# Designing a minibinder against an intradiol ring-cleavage dioxygenase domain protein

The target is an intradiol ring-cleavage dioxygenases domain-containing protein from the Bacteroidota/Chlorobiota group.

Target sequence: MSITESQDLPPSGKPPAAISWMTKLVSDDEAGEPLIVTGTVYAPDGKKPLEGVVMYVYQTDASGVYNRTDRSWQRPRLRGWVKTDAGGRYEIHTIKPGSYPGSKNPAHIHATVTLPGGVERWIDEFLFDGDPFLSEMDRAQANEGDFSNVMRIHRGVDGILRCVRNIKLNAK

Starting binder sequence: MSEDDELTAQEKMALIDFRMLMRRMKKAMKGLDQEDKKKIRKAYMKLAKERFSENASPELLELMEEYGKYE

Backbone model:
């Protein structure tokens, strides 16, 4: 049985025709801690920034819930698309997701990437340094340099949480 | 599981999260010999049990058991 590719159909559907390098997943009155996630997407060499990469992201709300109806998990309420700019940059305005209620799974943001003309593929979820549910294996990945999916968070003087994730695409 | 046998949204998310964890396990095992692969599989299956067993649907428990057979 294929664990990730044949059974994990991307939940995104068709991307919008116009996609900016920045997106906002939440209204201004969404409950939770405001969060800005930024970064640059690189080619497999880890050096060349890639323009035009579409990234789909989705997450829970601050209570750890994707949607109020059980039948809408394929359409998470907090979701959006970005397309990297000329410098390979993206920016996501959201709130820090809640962990699933009654679960020891860390808080996370799910993501896929699609290269121009390419097929949508999962990438490792965004994780947050300091989360009590992170494993030693997750933390070891945080020490692997510039492309860790475990993000350090800092609160800016404006009260907004900020974190960075640079992404190195796989060669296939 | 509920009366109509459909998974809740939370149960479906746990299945996806488990599969993503197994994807990471496969990446960590790539290029290693069988002894090292066995050690990594054991570590990841322990982590999966810690994260998922308390709230696992029958479907997830079954999937975890299948992966555990190869310890």
């Amino acid at each position: 049985m294929s664990i990730t590719e044949s059974q994990d159909l991307p939940p995104s559907g068709k991307p919008p025709a116009a996609i900016s390098w920045m997106t906002k997943l939440v209204s201004d009155d969404e409950a939770g801690e405001p969060l800005i996630v930024t970064g640059t997407v690189y080619a497999p060499d880890g050096k060349k920034p890639l323009e035009g990469v579409v990234m789909y992201v989705y997450q829970t709300d601050a209570s750890g819930v994707y949607n109020r109806t059980d039948r809408s998990w394929q359409r998470p309420r907090l979701r959006g698309w970005v397309k990297t700019d000329a410098g390979g940059r993206y920016e996501i305005h959201t709130i820090k997701p809640g962990s699933y209620p009654g679960s020891k799974n860390p808080a996370h943001i799910h993501a896929t990437v699609t290269l121009p003309g390419g097929v949508e593929r999962w990438i490792d979820e965004f994780l947050f340094d300091g989360d009590p549910f992170l494993s030693e294996m997750d933390r070891a990945q945080a020490n692997e340099g510039d492309f860790s999916n475990v993000m350090r968070i800092h609160r800016g003087v404006d009260g907004i949480l900020r974190c960075v994730r640079n992404i190195k695409l796989n060669a296939k | 599981m509920s009366e109509d046998d459909e998974l809740t949204a939370q149960e479906k998310m746990a299945l996806i999260d488990f599969r993503m964890l197994m994807r990471r396990m496969k990446k960590a095992m790539k290029g290693l010999d069988q002894e090292d692969k066995k050690k990594i599989r054991k570590a990841y299956m322990k982590l999966a049990k810690e994260r998922f067993s308390e709230n696992a649907s029958p479907e997830l428990l079954e999937l975890m058991e299948e992966y555990g057979k190869y310890e």

All structures and binding effects here come from computational predictions of the complex, not from measurements.

## Design 1

With isoleucine in place of both Lys12 and Asp17 in the binder's first helix, predicted affinity falls. No reliable binding mode emerges. In the parent sequence, Lys12 rests against target Trp73, while Asp17 hydrogen-bonds to target Tyr100, Asn105 and His110. Isoleucine cannot make those bonds, a likely cause, although the mutations are not separated. Neither is kept.

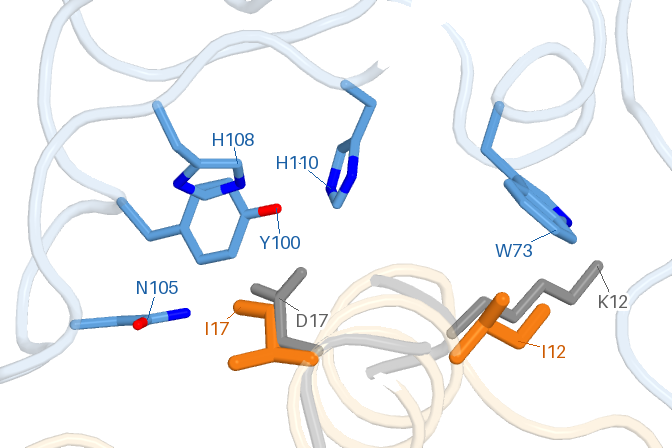
Isoleucines at 12 and 17, overlaid on the parent pose near target Trp73, Tyr100, Asn105 and His110, with old side chains gray, new ones orange and target residues blue. Only one of the repeated predictions is pictured each time, with dashes for its possible hydrogen bonds; the description keeps to bonds found in a majority of the models.

## Design 2

Arginine in place of Lys27, in the first helix, is predicted to improve binding. It retains the salt bridge to target Asp124 and adds a hydrogen bond to target Gln141, plausibly because its broad guanidinium group can serve two partners. Binder Arg19 also gains a salt bridge to target Asp8. This becomes the parent sequence.

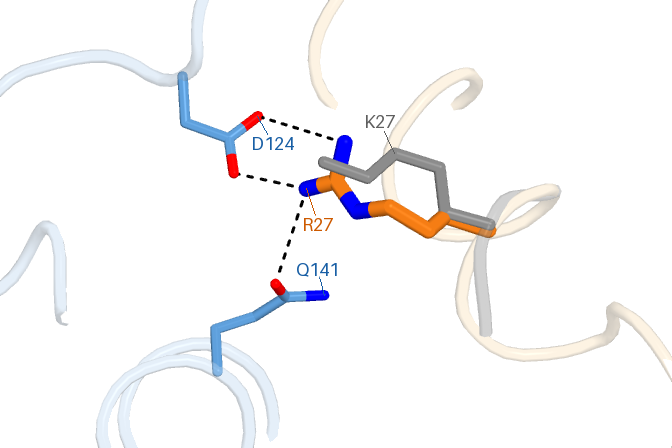
Arginine replacing Lys27, with target Asp124 and Gln141.

## Design 3

Serine in place of Ala9 and valine in place of Ile16, both in the first helix, are together computed to be favorable. Ala9 touched target Asp70 and Trp73, whereas serine only grazes Trp73. Valine preserves the hydrophobic contact with target Trp122, and binder Gln10 gains a hydrogen bond to the target's Gly64 backbone. These mixed changes do not clearly explain the gain. Both mutations carry forward.

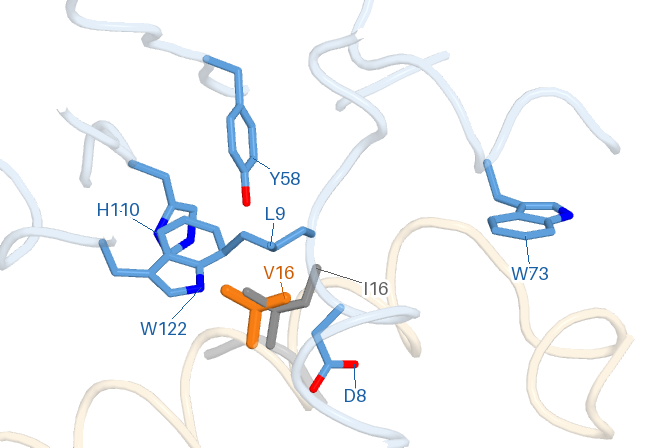
Valine replacing Ile16, with target Tyr58, Trp73, His110 and Trp122.

## Design 4

Asparagine in place of Gln10 and glutamine in place of Arg24, along the first helix, are predicted to be neutral. The shorter Asn10 bonds to the backbone of target Tyr66 as well as Gly64. Gln24 trades salt bridges with target Glu125 and Asp138 for a hydrogen bond to Asp138. The parent sequence stays.

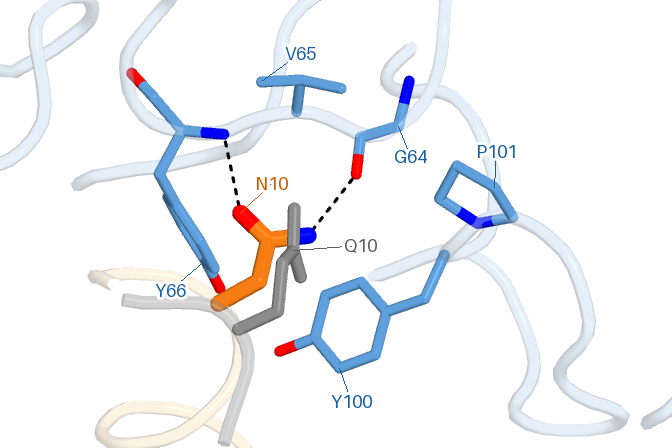
Asparagine replacing Gln10, with target Gly64, Val65 and Tyr66.

## Design 5

Asparagine in place of Gln10, now with arginine in place of Lys12, leaves predicted affinity about the same. Asn10 again bonds to the target backbone at Gly64 and Tyr66, while Arg12 leaves target Trp73 and just brushes Asp8. Neither is adopted.

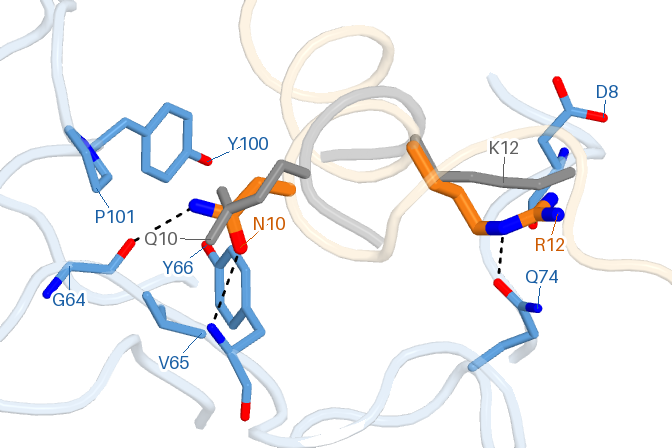
Asparagine at 10 and arginine at 12, with target Asp8, Gly64 and Tyr66.

## Design 6

Glutamine in place of Arg24, alone, is predicted to be neutral. The salt bridges to target Glu125 and Asp138 disappear, but glutamine hydrogen-bonds to Asp138 and still lies against target Gln141. A positive charge seems dispensable here despite the acidic neighbors. The parent sequence is unchanged.

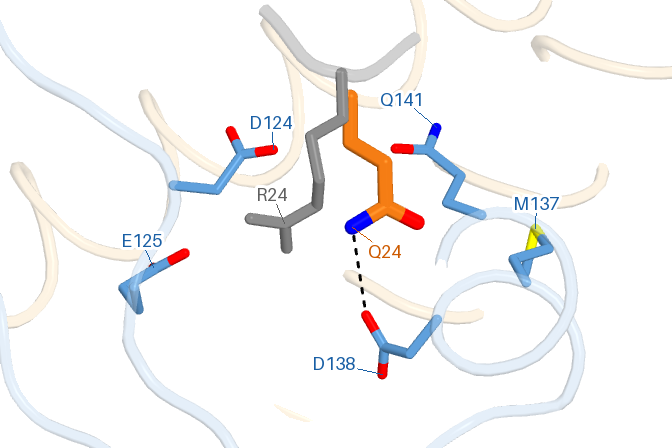
Glutamine replacing Arg24, with target Glu125, Asp138 and Gln141.

## Design 7

Leucine in place of Tyr44 and lysine in place of Arg51, in the second helix, are predicted to impair binding severely. The complex cannot be modelled with confidence. Tyr44 lay against target Met137 and bonded to Gln141. Arg51 contacted target Asn105 and Pro106, bonded to the Phe133 backbone and paired with Asp138. Leucine lacks the hydroxyl and lysine has fewer hydrogen-bond donors, so either could be responsible. Both are dropped.

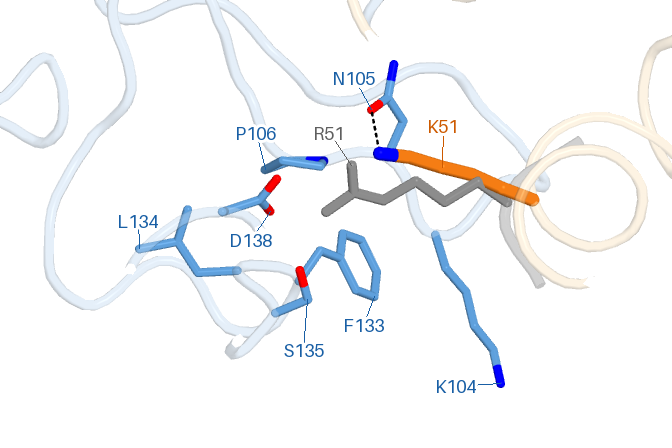
Lysine replacing Arg51, with target Asn105, Pro106, Phe133 and Asp138.

## Design 8

With leucine in place of both Lys12 and Arg27, the binder is predicted to bind more weakly. Leu12 still meets target Trp73, but Leu27 has no lasting contact. Losing the salt bridge to target Asp124 is the likelier explanation. The parent sequence stays.

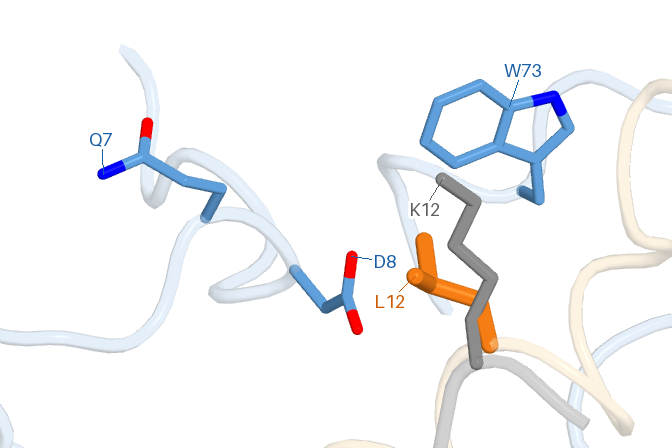
Leucine replacing Lys12, with target Gln7, Asp8 and Trp73.

## Design 9

Isoleucine in place of Leu7, in the N-terminal loop, and glutamate in place of Lys12 leave predicted affinity essentially unchanged. Neither residue at position 7 engages the target. Glu12 swaps side-chain packing for a hydrogen bond to the target's Trp73 backbone, suggesting that this position tolerates either charge. Neither is kept.

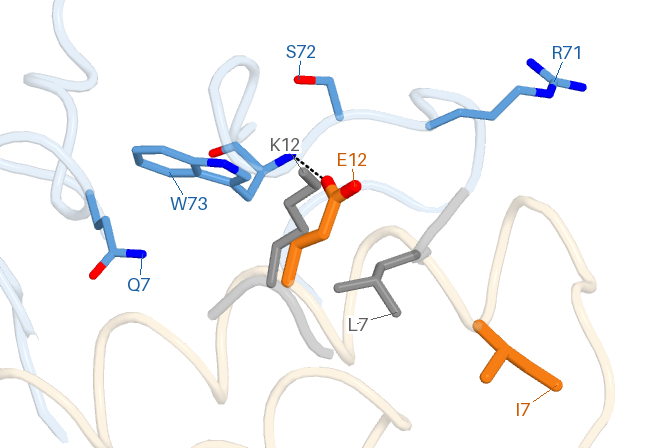
Glutamate at 12 and isoleucine at 7, with target Ser72 and Trp73.

## Design 10

Proline in place of Arg19 in the first helix and leucine in place of Phe52 in the second are computed to be unfavorable. Arg19 only skimmed target Asp8, and proline contacts Gln7. Leu52 loses the phenylalanine's contact with target Asn105. The binder repositions, and its Asp17 loses a bond to target His108. Proline may distort the helix, but the lost aromatic contact could also matter. Both are discarded.

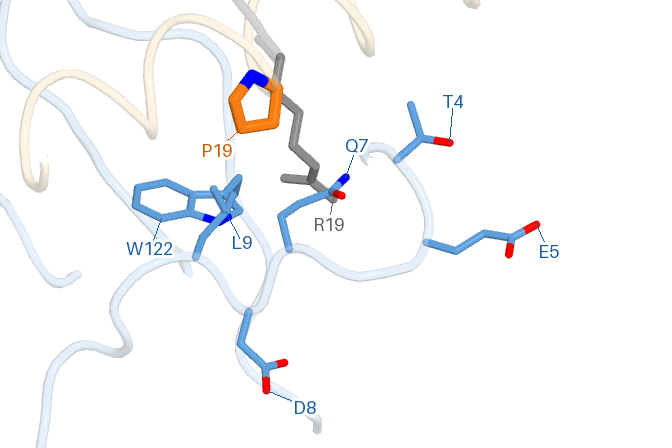
Proline replacing Arg19, with target Gln7, Asp8 and Trp122.

## Design 11

Methionine in place of Leu15 in the first helix and lysine in place of Glu59 in the third are predicted to be neutral. Neither position holds a stable target contact, before or after. Elsewhere, binder Leu63 meets target Ile3, and binder Gln10 loses its bond to target Gly64. The parent sequence stays.

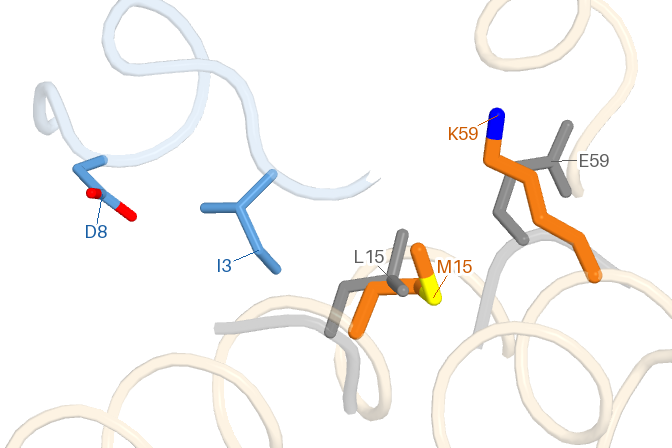
Methionine at 15 and lysine at 59, with target Ile3 and Asp8.

## Design 12

With tyrosine in place of Met20 and alanine in place of Arg27, both in the first helix, predicted affinity falls sharply. No dependable docked structure is obtained. Flexible Met20 nestled against target Trp122 and Glu125, where a rigid ring may not fit, and alanine cannot pair with target Asp124. Their individual effects are unknown, and neither is kept.

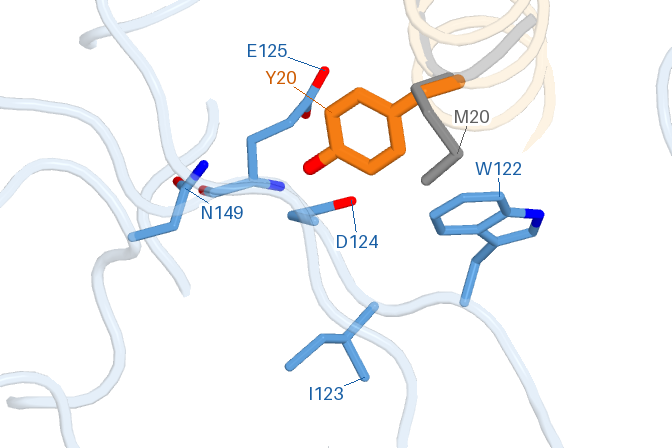
Tyrosine replacing Met20, overlaid on the parent pose near target Trp122, Asp124 and Glu125.

## Design 13

Threonine in place of Asp4 and valine in place of Leu7 make little difference to predicted affinity. Both loop positions remain free of persistent target contacts, which fits the result. The parent sequence stays.

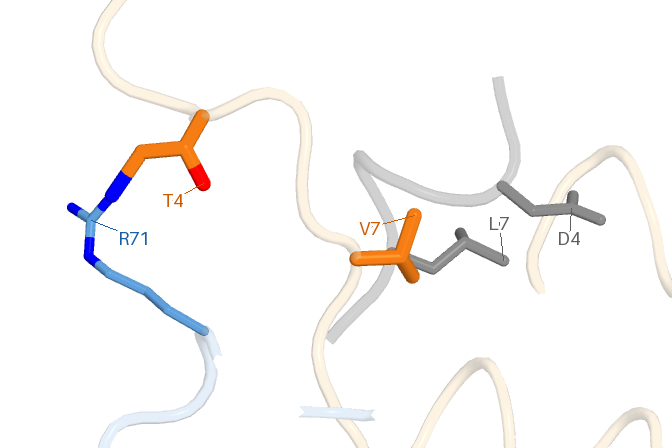
Threonine at 4 and valine at 7 near target Arg71, with the parent binder overlaid on the new pose.

## Design 14

Lysine in place of Arg19 is predicted to be neutral. It turns a glancing contact with target Asp8 into a salt bridge, but such a pair may add little if it remains exposed to water. It is not adopted.

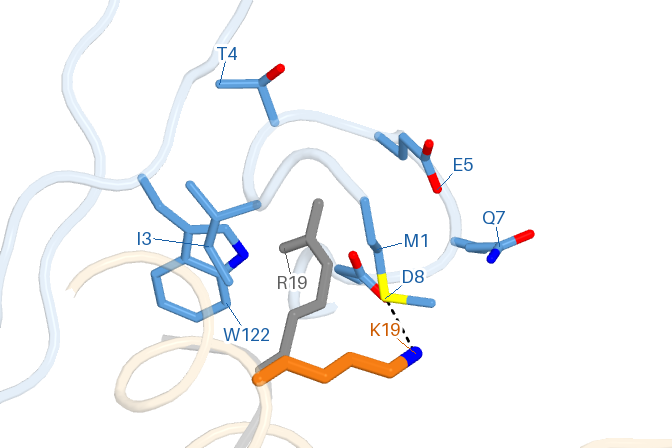
Lysine replacing Arg19, with target Gln7, Asp8 and Trp122.

## Design 15

Arginine in place of Lys12 and tyrosine in place of Asn55, in the loop after the second helix, are predicted to be beneficial. Asn55 had no regular partner, whereas tyrosine lies against target Tyr100, Pro101 and Ser103 and bonds to the Pro101 backbone. Arg12 contacts target Leu9 and Trp73. The binder settles differently, with its Leu7 bonding backbone to backbone with Trp73. The ring's new contacts are a plausible source of the gain, though tyrosine is not tested alone. Both mutations enter the parent sequence.

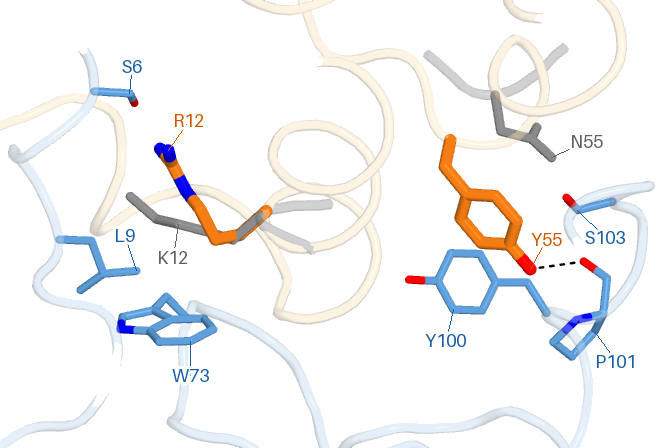
Tyrosine at 55 and arginine at 12 near target Trp73, Tyr100 and Pro101, with the parent binder overlaid on the new pose.

## Design 16

Glutamine in place of Arg12 and valine in place of Arg51 are computed to be strongly unfavorable. The binder's placement becomes uncertain. Arg12 touched target Leu9 and Trp73, while Arg51 ran along target Lys104 to Pro106 and bonded to Phe133 and Asp138. Short, nonpolar valine cannot reproduce that network. Together with design 7, this points toward Arg51 without isolating it. Both mutations are dropped.

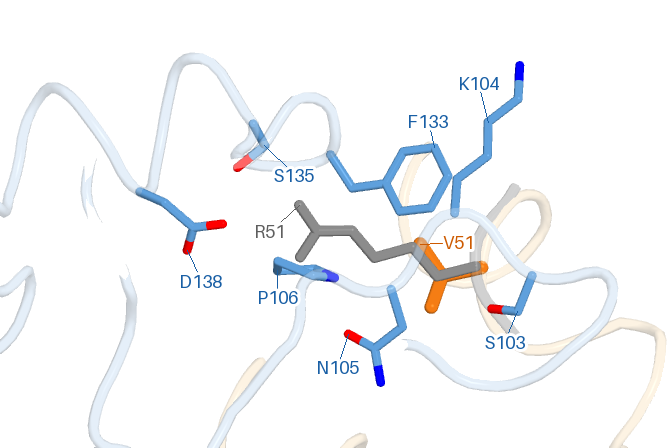
Valine replacing Arg51, with target Asn105, Pro106, Phe133 and Asp138.

## Design 17

With glycine in place of Met13 and glutamine in place of Arg24, both in the first helix, predicted affinity rises. Glycine gives up methionine's contacts with target Tyr58, Tyr66 and Trp73, but its backbone bonds to target Tyr100, perhaps because the helix can approach more closely. Gln24 exchanges a salt bridge with target Glu125 for a hydrogen bond to Asp138. Since glutamine alone was neutral on an earlier parent sequence, glycine may be the contributor, but it is not isolated. Both carry forward.

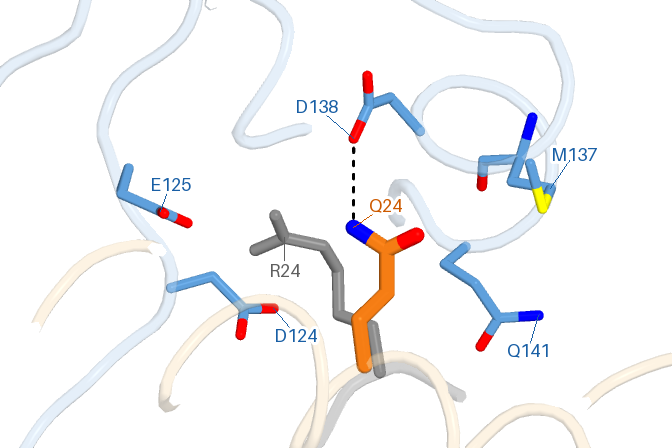
Glutamine replacing Arg24, with target Glu125, Asp138 and Gln141.

## Design 18

Leucine in place of Asp4 and asparagine in place of Gln10 are predicted to be neutral. Leu4 makes only a faint new contact with target Trp73. Asn10 keeps the bonds to the target's Gly64 and Tyr66 backbone, which Gln10 already makes, and loses contact with Val65. Neither is kept.

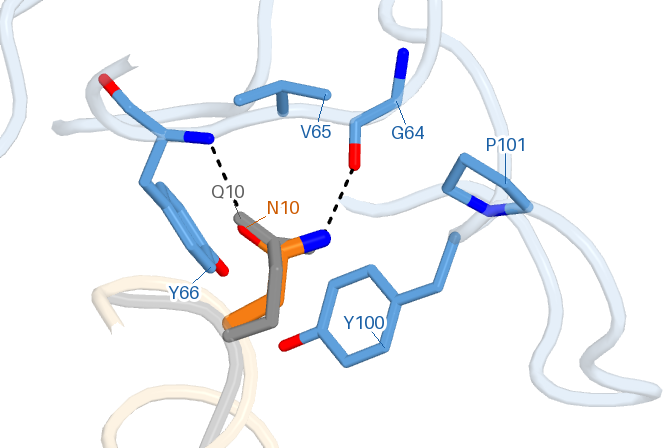
Asparagine replacing Gln10, with target Gly64, Val65 and Tyr66.

## What the predictions favor

Design 17 is the best overall, with a confidently modelled interface and much tighter predicted binding than the starting binder. It carries Ser9, Arg12, Gly13, Val16, Gln24, Arg27 and Tyr55.

Final binder sequence: MSEDDELTSQERGALVDFRMLMRQMKRAMKGLDQEDKKKIRKAYMKLAKERFSEYASPELLELMEEYGKYE

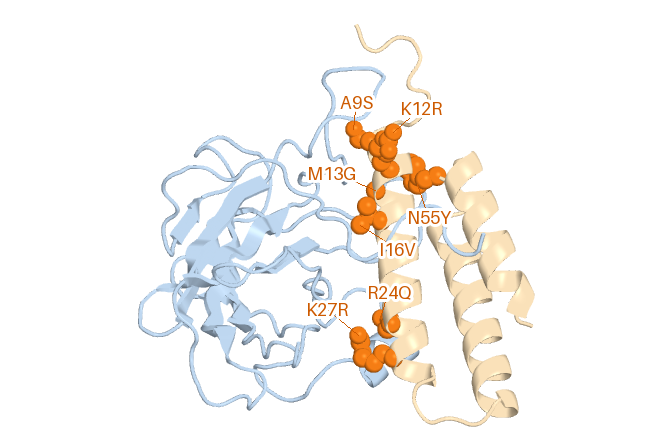
The final complex, with the target pale blue, the binder pale orange and side chains that differ from the start as orange spheres.

The predictions favor three polar anchors on the binder: Asp17 for target Tyr100, Asn105, His108 and His110; Arg27 for target Asp124; and Arg51 for the target's Phe133 backbone and Asp138. Only arginine at 27 is supported by a single-mutation gain, so the other two are inferences from paired mutations and contacts.

Around them, the favored binder has moderately sized hydrophobic side chains at 16 and 20 against target Trp122, with Ala43, Tyr44 and Leu47 covering target Met137. An aromatic ring at 55 and glycine at 13 appear to suit the target's Tyr100 loop. Either amide serves at 10, and glutamine suffices at 24. Binder positions 4, 7, 12, 15 and 59 accept some substitutions with little predicted effect.

The predictions argue against nonpolar replacements for the anchors and, less directly, against lysine at 51, proline at 19, a bulky ring at 20, or leucine in place of Tyr44 or Phe52.